Single and paired mutations in a helical minibinder modelled against YbaB

The target is the DNA-binding protein YbaB from Actinopolymorpha, possibly one domain of it.

Target sequence: MSTDEYEKLLKAASSQLEAVQAATAKLGSIEGAGETADGRVRVRVISGAVRALEIDPRAMRMASEDLAAAVLEAIQLATDDANRKMAEIFEMVAPGAGASITGLGDPTKASESPDSIQASIDGIIESLQRGFREGL

Starting binder sequence: SIYALLQYILKLQQKANLRRIARKIERRLEDLEDDDDDDDDDDDDDEEEKKKMIETAKAALRFIKAQLDEID

Structure prediction before any mutation:
Amino acid sequence: MSTDEYEKLLKAASSQLEAVQAATAKLGSIEGAGETADGRVRVRVISGAVRALEIDPRAMRMASEDLAAAVLEAIQLATDDANRKMAEIFEMVAPGAGASITGLGDPTKASESPDSIQASIDGIIESLQRGFREGL
Amino acid sequence: SIYALLQYILKLQQKANLRRIARKIERRLEDLEDDDDDDDDDDDDDEEEKKKMIETAKAALRFIKAQLDEID
């Protein structure tokens, strides 16, 4: 390798390190939001946990089964919003990594199988490895 | 949580990439240092350029290893 090749290699490695550090910090602050019942039911998800549920008093006129459905839908919308933000963060680190996050599925769903989760993680790892090698 | 898992995956893949780069530099350095075992022909310009390449490879390796040590 020439001196110029080493300098390019080190600059690329430093840029990738900065991108990973920025992504790691942003992952720690993701907040998703969801609203249903014309804004009368609002949910926030922070770091994968439901942290706020706000129900406008006018929503209490709904049948109990309709209110429960509105709450569940708002949780799903907040989770989808958080997943979208997570995918955007990973896409900035490596091309295709955001699509692999989307394939991970909803982190709050109990229906995710171990095989599906493993396949999504393998896709994320492959996307990151490919991005790091091609960025050099 | 899934967020903590993803942060851990990012760190592991960064480390793996830096280790790959370090191994490439180490192999180059071995080649440079093995090259003068049987050669009695001392060209001062070639020897100076070889020393410069060795010093450059060692500096790059130190940088990569320092980055590996910084990753939490």

All structures and binding outcomes described here were computed by models; none was measured in a laboratory.

1. The starting design served as the reference for round 1, in which Lys51Arg, in binder helix 2, left the modelled interface essentially unchanged. Lys51 had no steady contact with the target, and neither did Arg51. Both side chains are long and positively charged, so a neutral result is unsurprising. The mutation was not carried forward.

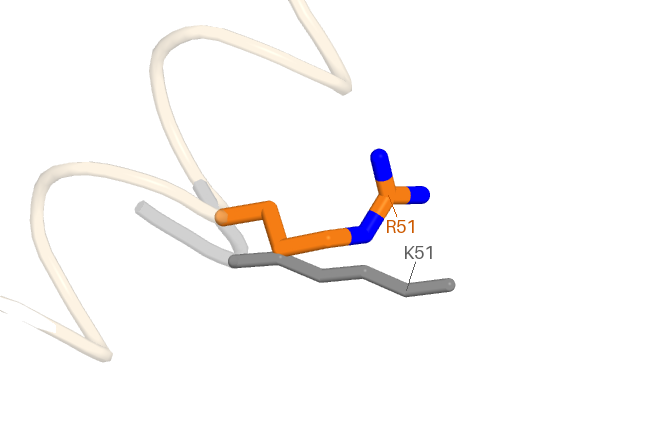
Close-up of Lys51Arg, with the old side chain in gray and the new one in orange; no target residue is close enough to be drawn. In every panel, a dashed line is a polar contact in that particular model; some don't hold up in repeat predictions, and the text doesn't count them.

2. Round 2 combined Leu6Ile/Arg28Met, both in binder helix 1, and the modelled interface deteriorated sharply. In the reference, Leu6 packed against target Met86, Phe90 and Ile101, while Arg28 only grazed target Met1 and Tyr6. The double mutant could not be placed on the target with confidence, so its new contacts cannot be read. Ile6 is as greasy as Leu6 but differently shaped, which may matter in a packed site, though the pair does not show which mutation did the harm. The reference was kept.

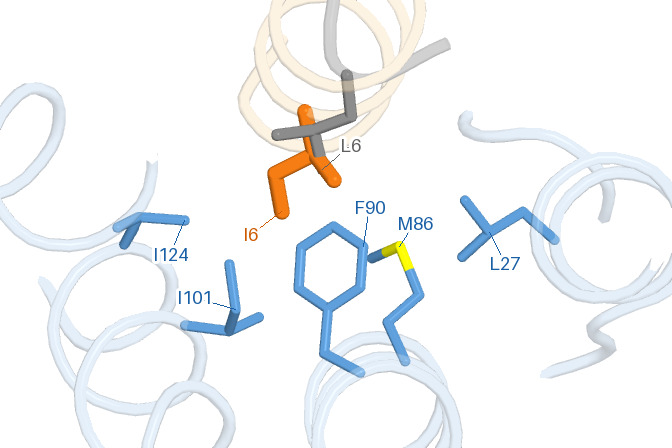
Close-up of Leu6Ile, with target residues Leu27, Met86, Phe90, Ile101 and Ile124 drawn.

3. Gln7His/Ile21Ser, again in helix 1, was predicted to destabilize the complex strongly. The Gln7 side chain had hydrogen-bonded to the backbone of target Thr24 and packed against Thr24 and Leu27; Ile21 had packed against target Leu9 and Leu136. No trustworthy placement was obtained for the double mutant. Replacing Ile21 with small, polar Ser probably cost hydrophobic contact, but the share due to each mutation is unresolved. Neither was retained.

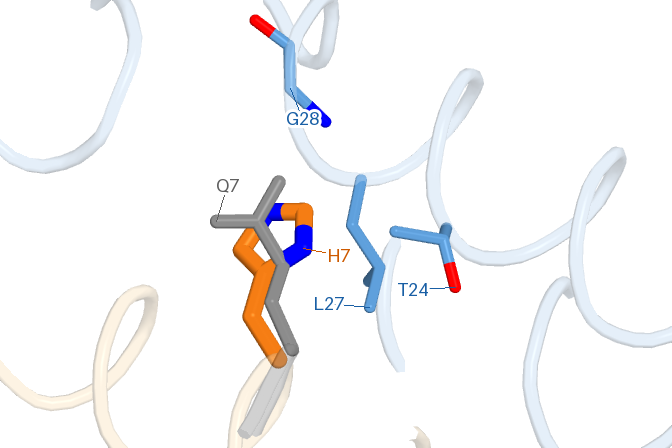
Close-up of Gln7His, with target residues Thr24, Leu27 and Gly28 drawn.

4. In round 4, Asn17Met/Ile71Phe joined a helix 1 mutation to one in the loop near the binder's C-terminus, and the modelled interface again became much worse. Asn17 had hydrogen-bonded to target Gln16 and packed against target Phe132, while Ile71 had rested on target Leu17. The mutant's position on the target was too uncertain to compare contacts. Met cannot replace the side-chain hydrogen bond of Asn, a plausible contributor, although Ile71Phe may also have mattered. The reference did not change.

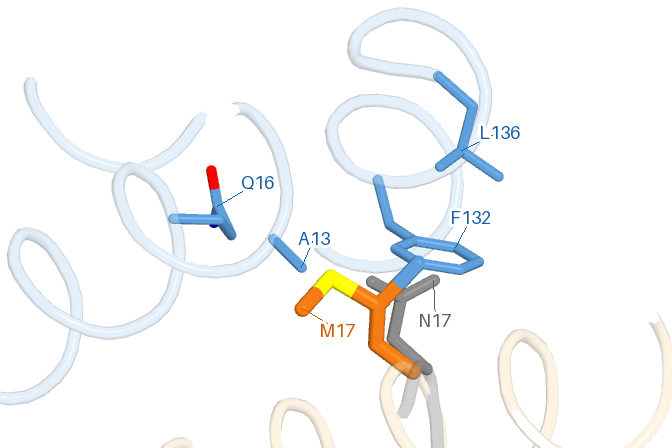
Close-up of Asn17Met, with target residues Ala13, Gln16, Phe132 and Leu136 drawn.

5. Ile2Val, at the start of helix 1, made no appreciable difference to the predicted complex. Ile2 packed against target Leu104; the shorter Val2 made only light contact with Leu104 and Met86. Both side chains are hydrophobic, and this edge of the interface seems to tolerate the small loss of bulk. Ile2 stayed in the reference.

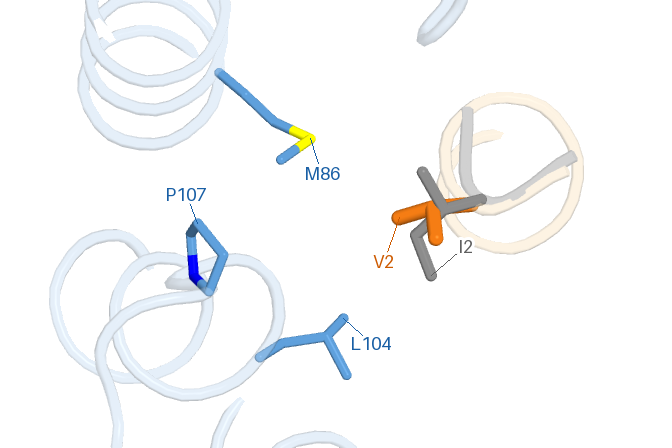
Close-up of Ile2Val, with target residues Met86, Leu104 and Pro107 drawn.

6. With Gln14Leu, in the middle of helix 1, the modelled interface improved. Gln14 had packed against target Leu17 and Val20. Leu14 kept both contacts and added target Gln16 and Phe132, while binder Leu10 gained contact with target Val93. A hydrophobic side chain probably suits these largely nonpolar neighbours better than an amide does. Leu14 was carried forward, making this design the new reference.

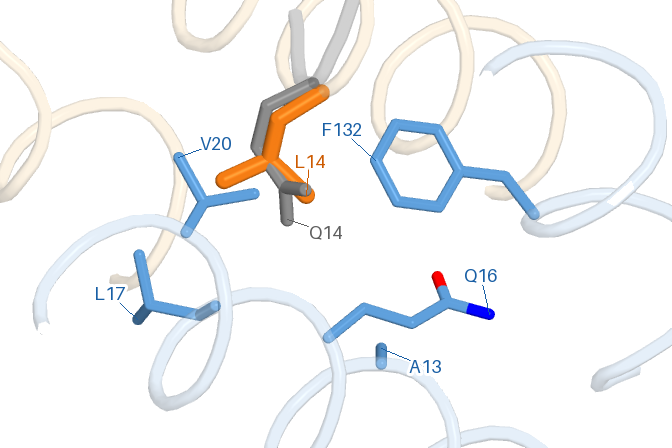
Close-up of Gln14Leu, with target residues Ala13, Gln16, Leu17, Val20 and Phe132 drawn.

7. Tyr3Trp, near the start of helix 1, was predicted to destabilize the complex severely. Tyr3 had packed against target Ile30, Ser47 and Gly48. Trp3 kept all three and added Leu27 and Met86, while binder Ala60 lost its contact with target Tyr6. The longer contact list therefore does not explain the result; the extra bulk of Trp may fit poorly here. Tyr3 was retained.

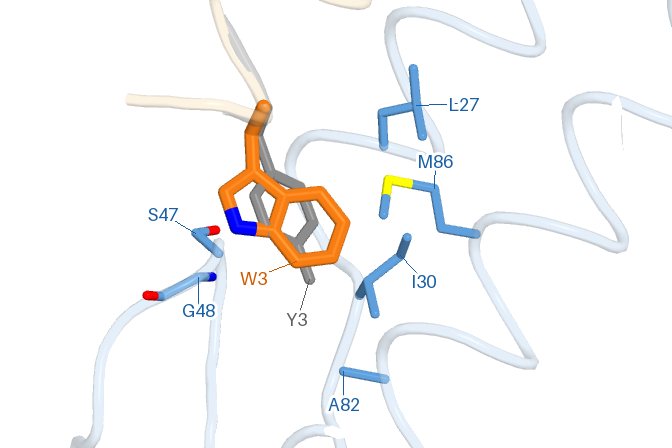
Close-up of Tyr3Trp, with target residues Leu27, Ile30, Ser47, Gly48, Ala82 and Met86 drawn.

8. Leu6Met/Ala57Gly, one mutation in each helix, left the modelled interface about as good as before. Met6 still packed against target Met86 and Phe90 but exchanged Ile101 for Ile124. At position 57, packing against target Tyr6 shrank to a light touch. Elsewhere, binder Arg28 formed a salt bridge with target Glu5, while Lys24 lost target Met1 and Ala60 lost Tyr6. These gains and losses may have offset one another. Neither mutation entered the reference.

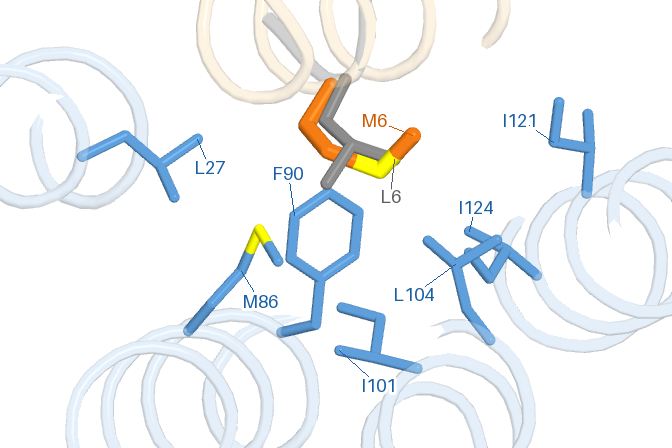
Close-up of Leu6Met, with target residues Leu27, Met86, Phe90, Ile101, Leu104, Ile121 and Ile124 drawn.

9. The predicted complex was scarcely affected by Leu5Asn in helix 1. Leu5 only brushed target Ile121, and Asn5 had no steady contact with the target. With so little contact to lose, exchanging a hydrophobic side chain for a polar one probably cost little. The reference kept Leu5.

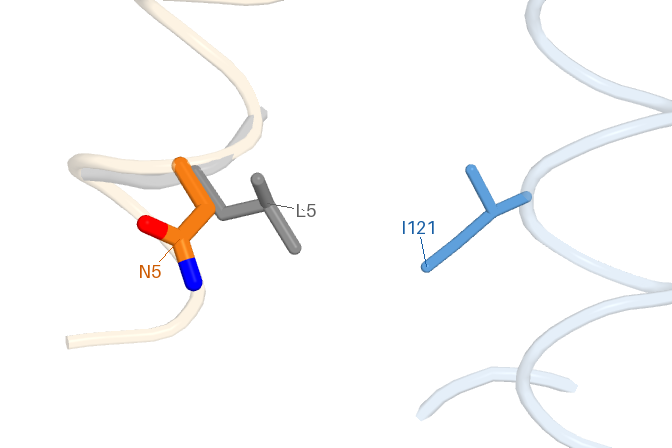
Close-up of Leu5Asn, with target residue Ile121 drawn.

10. Leu32Thr, towards the end of helix 1, was predicted to stabilize the complex. Leu32 had no steady target contact, and Thr32 merely grazed target Tyr6. Other contacts were rearranged: binder Ile21 gained target Ala13, and Arg28 gained Met1 and Tyr6, while Leu10 lost Val93, Lys24 lost Met1 and Thr56 lost Tyr6. The improvement may reflect this shift more than Thr32 itself, but the contacts do not settle the matter. Thr32 joined Leu14 in the new reference.

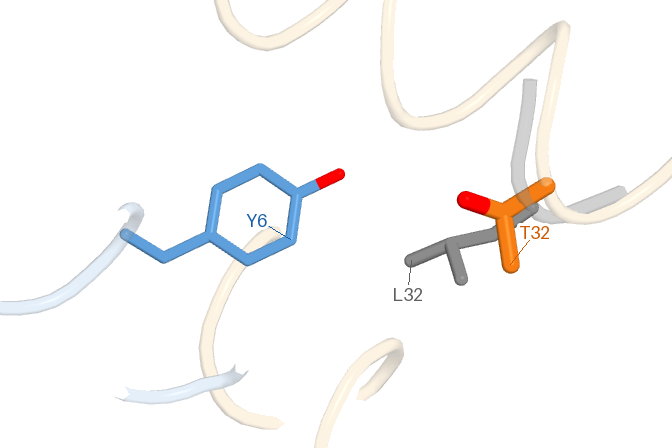
Close-up of Leu32Thr, with the old binder laid onto the new pose and target residue Tyr6 drawn.

11. Removing most of a side chain through Gln13Ala, in helix 1, brought no clear change in the modelled interface. Gln13 had packed against target Leu128 and hydrogen-bonded to target Gln129; Ala13 kept only the packing. Binder Leu10 regained Val93, and binder Arg20 no longer sat close to the like-charged target Arg133. Relief of that repulsion may have balanced the lost hydrogen bond. Gln13 remained in the reference.

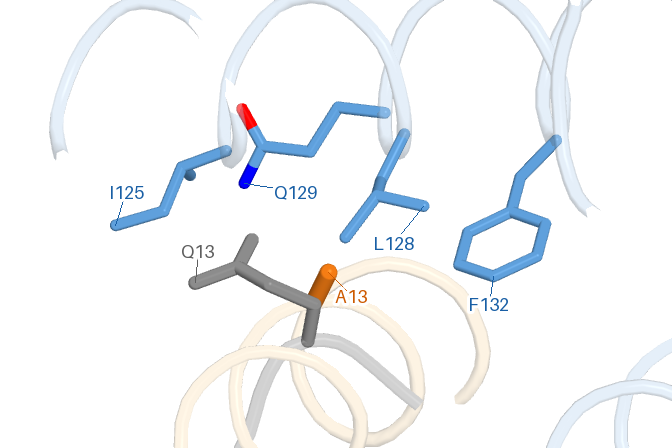
Close-up of Gln13Ala, with target residues Ile125, Leu128, Gln129 and Phe132 drawn.

12. Ile9Ser/Leu18Gly, both in helix 1, made the modelled interface deteriorate markedly. Ile9 had made light contact with target Ile121, Ile124, Ile125 and Leu128, and Leu18 had packed against target Ala13. The mutant could not be positioned reliably. Both mutations remove hydrophobic bulk from a nonpolar surface, a likely source of the loss, but their separate effects are unknown. The reference stood.

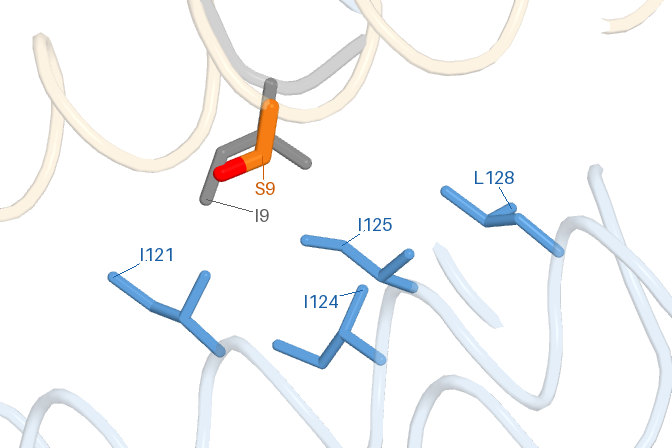
Close-up of Ile9Ser, with target residues Ile121, Ile124, Ile125 and Leu128 drawn.

13. Arg28Gly/Met53Glu, with one mutation in each helix, was predicted to stabilize the complex. Arg28 had packed against target Met1 and Tyr6; at Gly28, the binder's backbone hydrogen-bonded to Tyr6, as did the backbone at neighbouring Leu29. Met53 had packed against target Ser2 and Tyr6, whereas Glu53 packed against Ser2 and Thr3. Losing the Arg side chain may have let the backbone come closer to Tyr6, but the gain cannot be assigned to either mutation alone. Both were carried forward into a new reference.

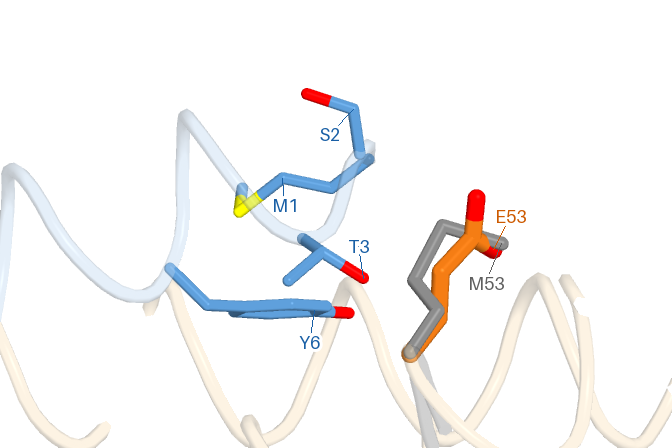
Close-up of Met53Glu, with target residues Met1, Ser2, Thr3 and Tyr6 drawn.

14. Tyr3Pro produced a modelled interface on a par with the reference. Tyr3 now packed against target Ile30 and Ser47; Pro3 kept Ser47 and exchanged Ile30 for Met86. Binder Ile2 also gained Met86, and Leu6 gained Leu27. These new hydrophobic contacts may have made up for the lost aromatic ring. Tyr3 was kept.

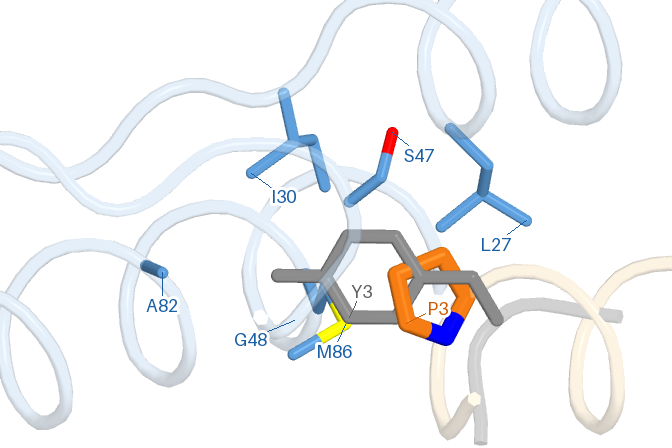
Close-up of Tyr3Pro, with target residues Leu27, Ile30, Ser47, Gly48, Ala82 and Met86 drawn.

15. For Gln7Ser/Phe63Trp, spanning both helices, the prediction was level with the reference. Ser7 lost the hydrogen bond to the Thr24 backbone and only skimmed target Thr24 and Leu27. Trp63 kept Phe63's contacts with target Leu10 and Ser14 and added Ala13 and Leu17. The larger aromatic surface might have offset the loss at position 7, but the pair alone cannot show this. Neither mutation was adopted.

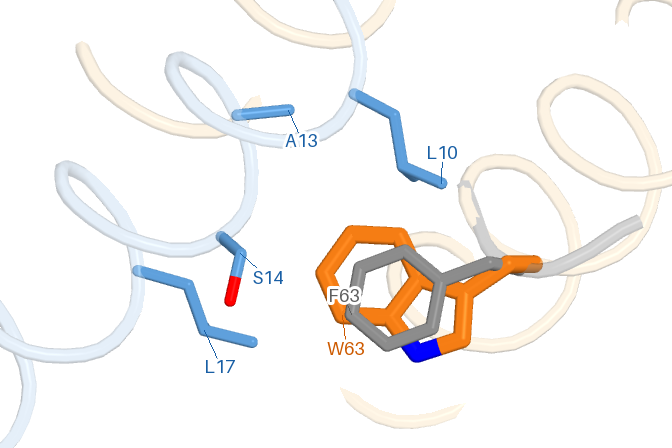
Close-up of Phe63Trp from the Gln7Ser/Phe63Trp design, with target residues Leu10, Ala13, Ser14 and Leu17 drawn.

16. Phe63Trp alone, in helix 2, likewise caused no meaningful change in the modelled interface. Trp63 again packed against target Leu10, Ala13, Ser14 and Leu17, compared with Leu10 and Ser14 for Phe63. Both residues are aromatic and hydrophobic, and the added contact brought no predicted benefit. It follows that Gln7Ser, in round 15, had no evident cost when added to Trp63. Phe63 stayed.

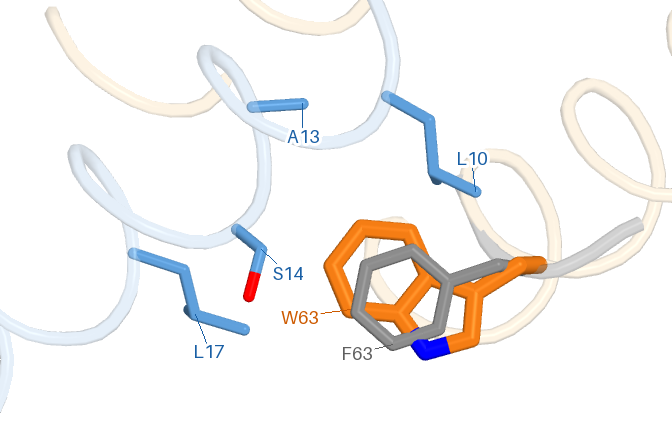
Close-up of the single mutation Phe63Trp, with target residues Leu10, Ala13, Ser14 and Leu17 drawn.

17. Leu5Met, in helix 1, neither helped nor hurt the predicted complex to any clear degree. Leu5 grazed target Ile121, while Met5 packed against it more fully. One hydrophobic side chain replaced another at the margin of the interface, which may be why the extra contact counted for little. The reference was unchanged.

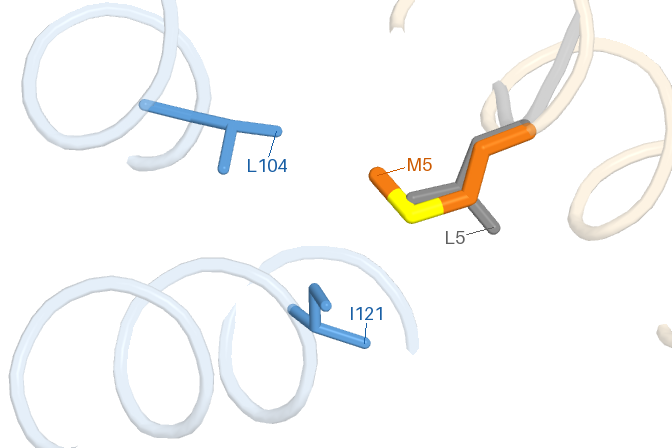
Close-up of Leu5Met, with target residues Leu104 and Ile121 drawn.

18. Asn17Thr, in helix 1, was predicted to destabilize the complex. Thr17 still packed against target Phe132 but lost Asn17's hydrogen bond to target Gln16. Binder Gln13 gained Phe132, whereas Arg20 lost its packing against target Arg133 and Phe63 lost Ser14. The missing hydrogen bond is a likely contributor, since the packing at position 17 survived. Asn17 was retained.

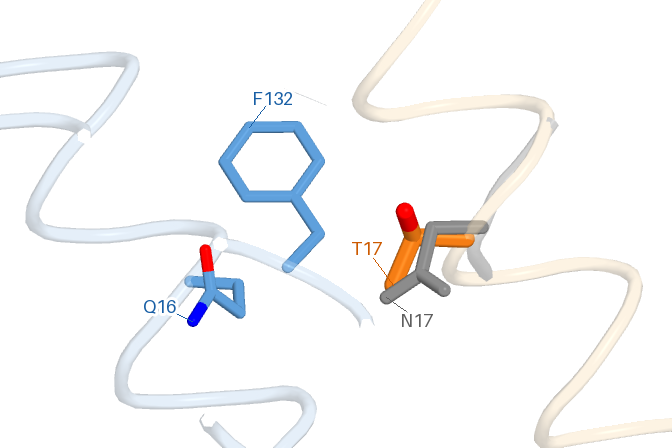
Close-up of Asn17Thr, with target residues Gln16 and Phe132 drawn.

19. Tyr3Pro/Gln13Ala, both in helix 1, gave a modelled interface comparable to the reference. Pro3 packed against target Ser47 and Met86, and Ala13 kept Leu128 without the hydrogen bond to Gln129. Binder Ile2 exchanged Leu104 for Met86, Leu6 gained Leu27, Ile9 gained Ile124, and the close approach of Arg20 to Arg133 disappeared. New hydrophobic contacts may have compensated for what was lost. Neither mutation was taken up.

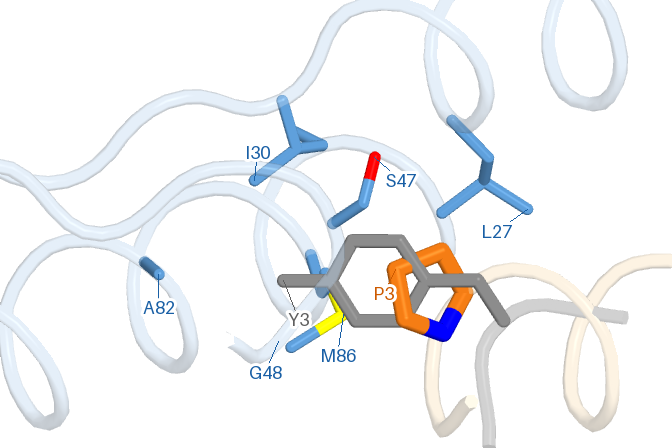
Close-up of Tyr3Pro from the Tyr3Pro/Gln13Ala design, with target residues Leu27, Ile30, Ser47, Gly48, Ala82 and Met86 drawn.

The best design overall was the reference set in round 13, which carries Gln14Leu, Leu32Thr, Arg28Gly and Met53Glu. Its modelled interface is far better than that of the starting design.

Final binder sequence: SIYALLQYILKLQLKANLRRIARKIERGLEDTEDDDDDDDDDDDDDEEEKKKEIETAKAALRFIKAQLDEID

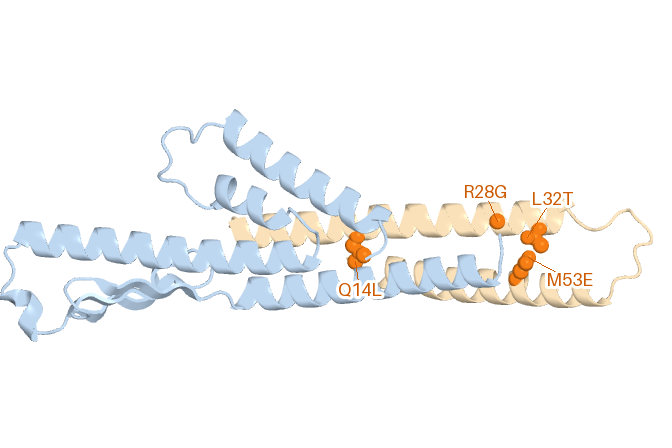
The whole final complex, with the target in pale blue, the binder in pale orange and the side chains that differ from the start shown as orange spheres.

Taken together, the predictions favor a binder whose helix 1 presents hydrophobic side chains to the target's helices. The clearest case is position 14, where Leu beside target Leu17, Val20 and Phe132 outperformed Gln. Leu6, packed against Met86, Phe90 and Ile101, tolerated Met alongside Ala57Gly; Ile is best treated with caution, since it was tried only with Arg28Met. Ile9, Leu18 and Ile21 are also best kept hydrophobic, although their polar or glycine replacements were tested only in failing pairs.

Position 17 calls for Asn, which both hydrogen-bonds to target Gln16 and packs against Phe132; Thr was predicted to be worse, and Met fared badly in a pair. Not every hydrogen bond carried such weight: Gln13 could become Ala, and Gln7 could become Ser beside Trp63, without a clear penalty. Position 3 accepted Tyr or Pro but not the bulkier Trp. Near target Tyr6, Gly28 together with Glu53 was favored, with the credit still shared, and Thr32 was preferred to Leu for reasons the contacts leave open.

Positions 2, 5, 51 and 63 tolerated the conservative changes tried, and position 5 even accepted Asn. The main things to avoid are polar replacements within the hydrophobic stretch of helix 1, extra bulk at position 3 and loss of Asn17. A longer contact list is not a sufficient guide, as Trp3 and Trp63 both showed.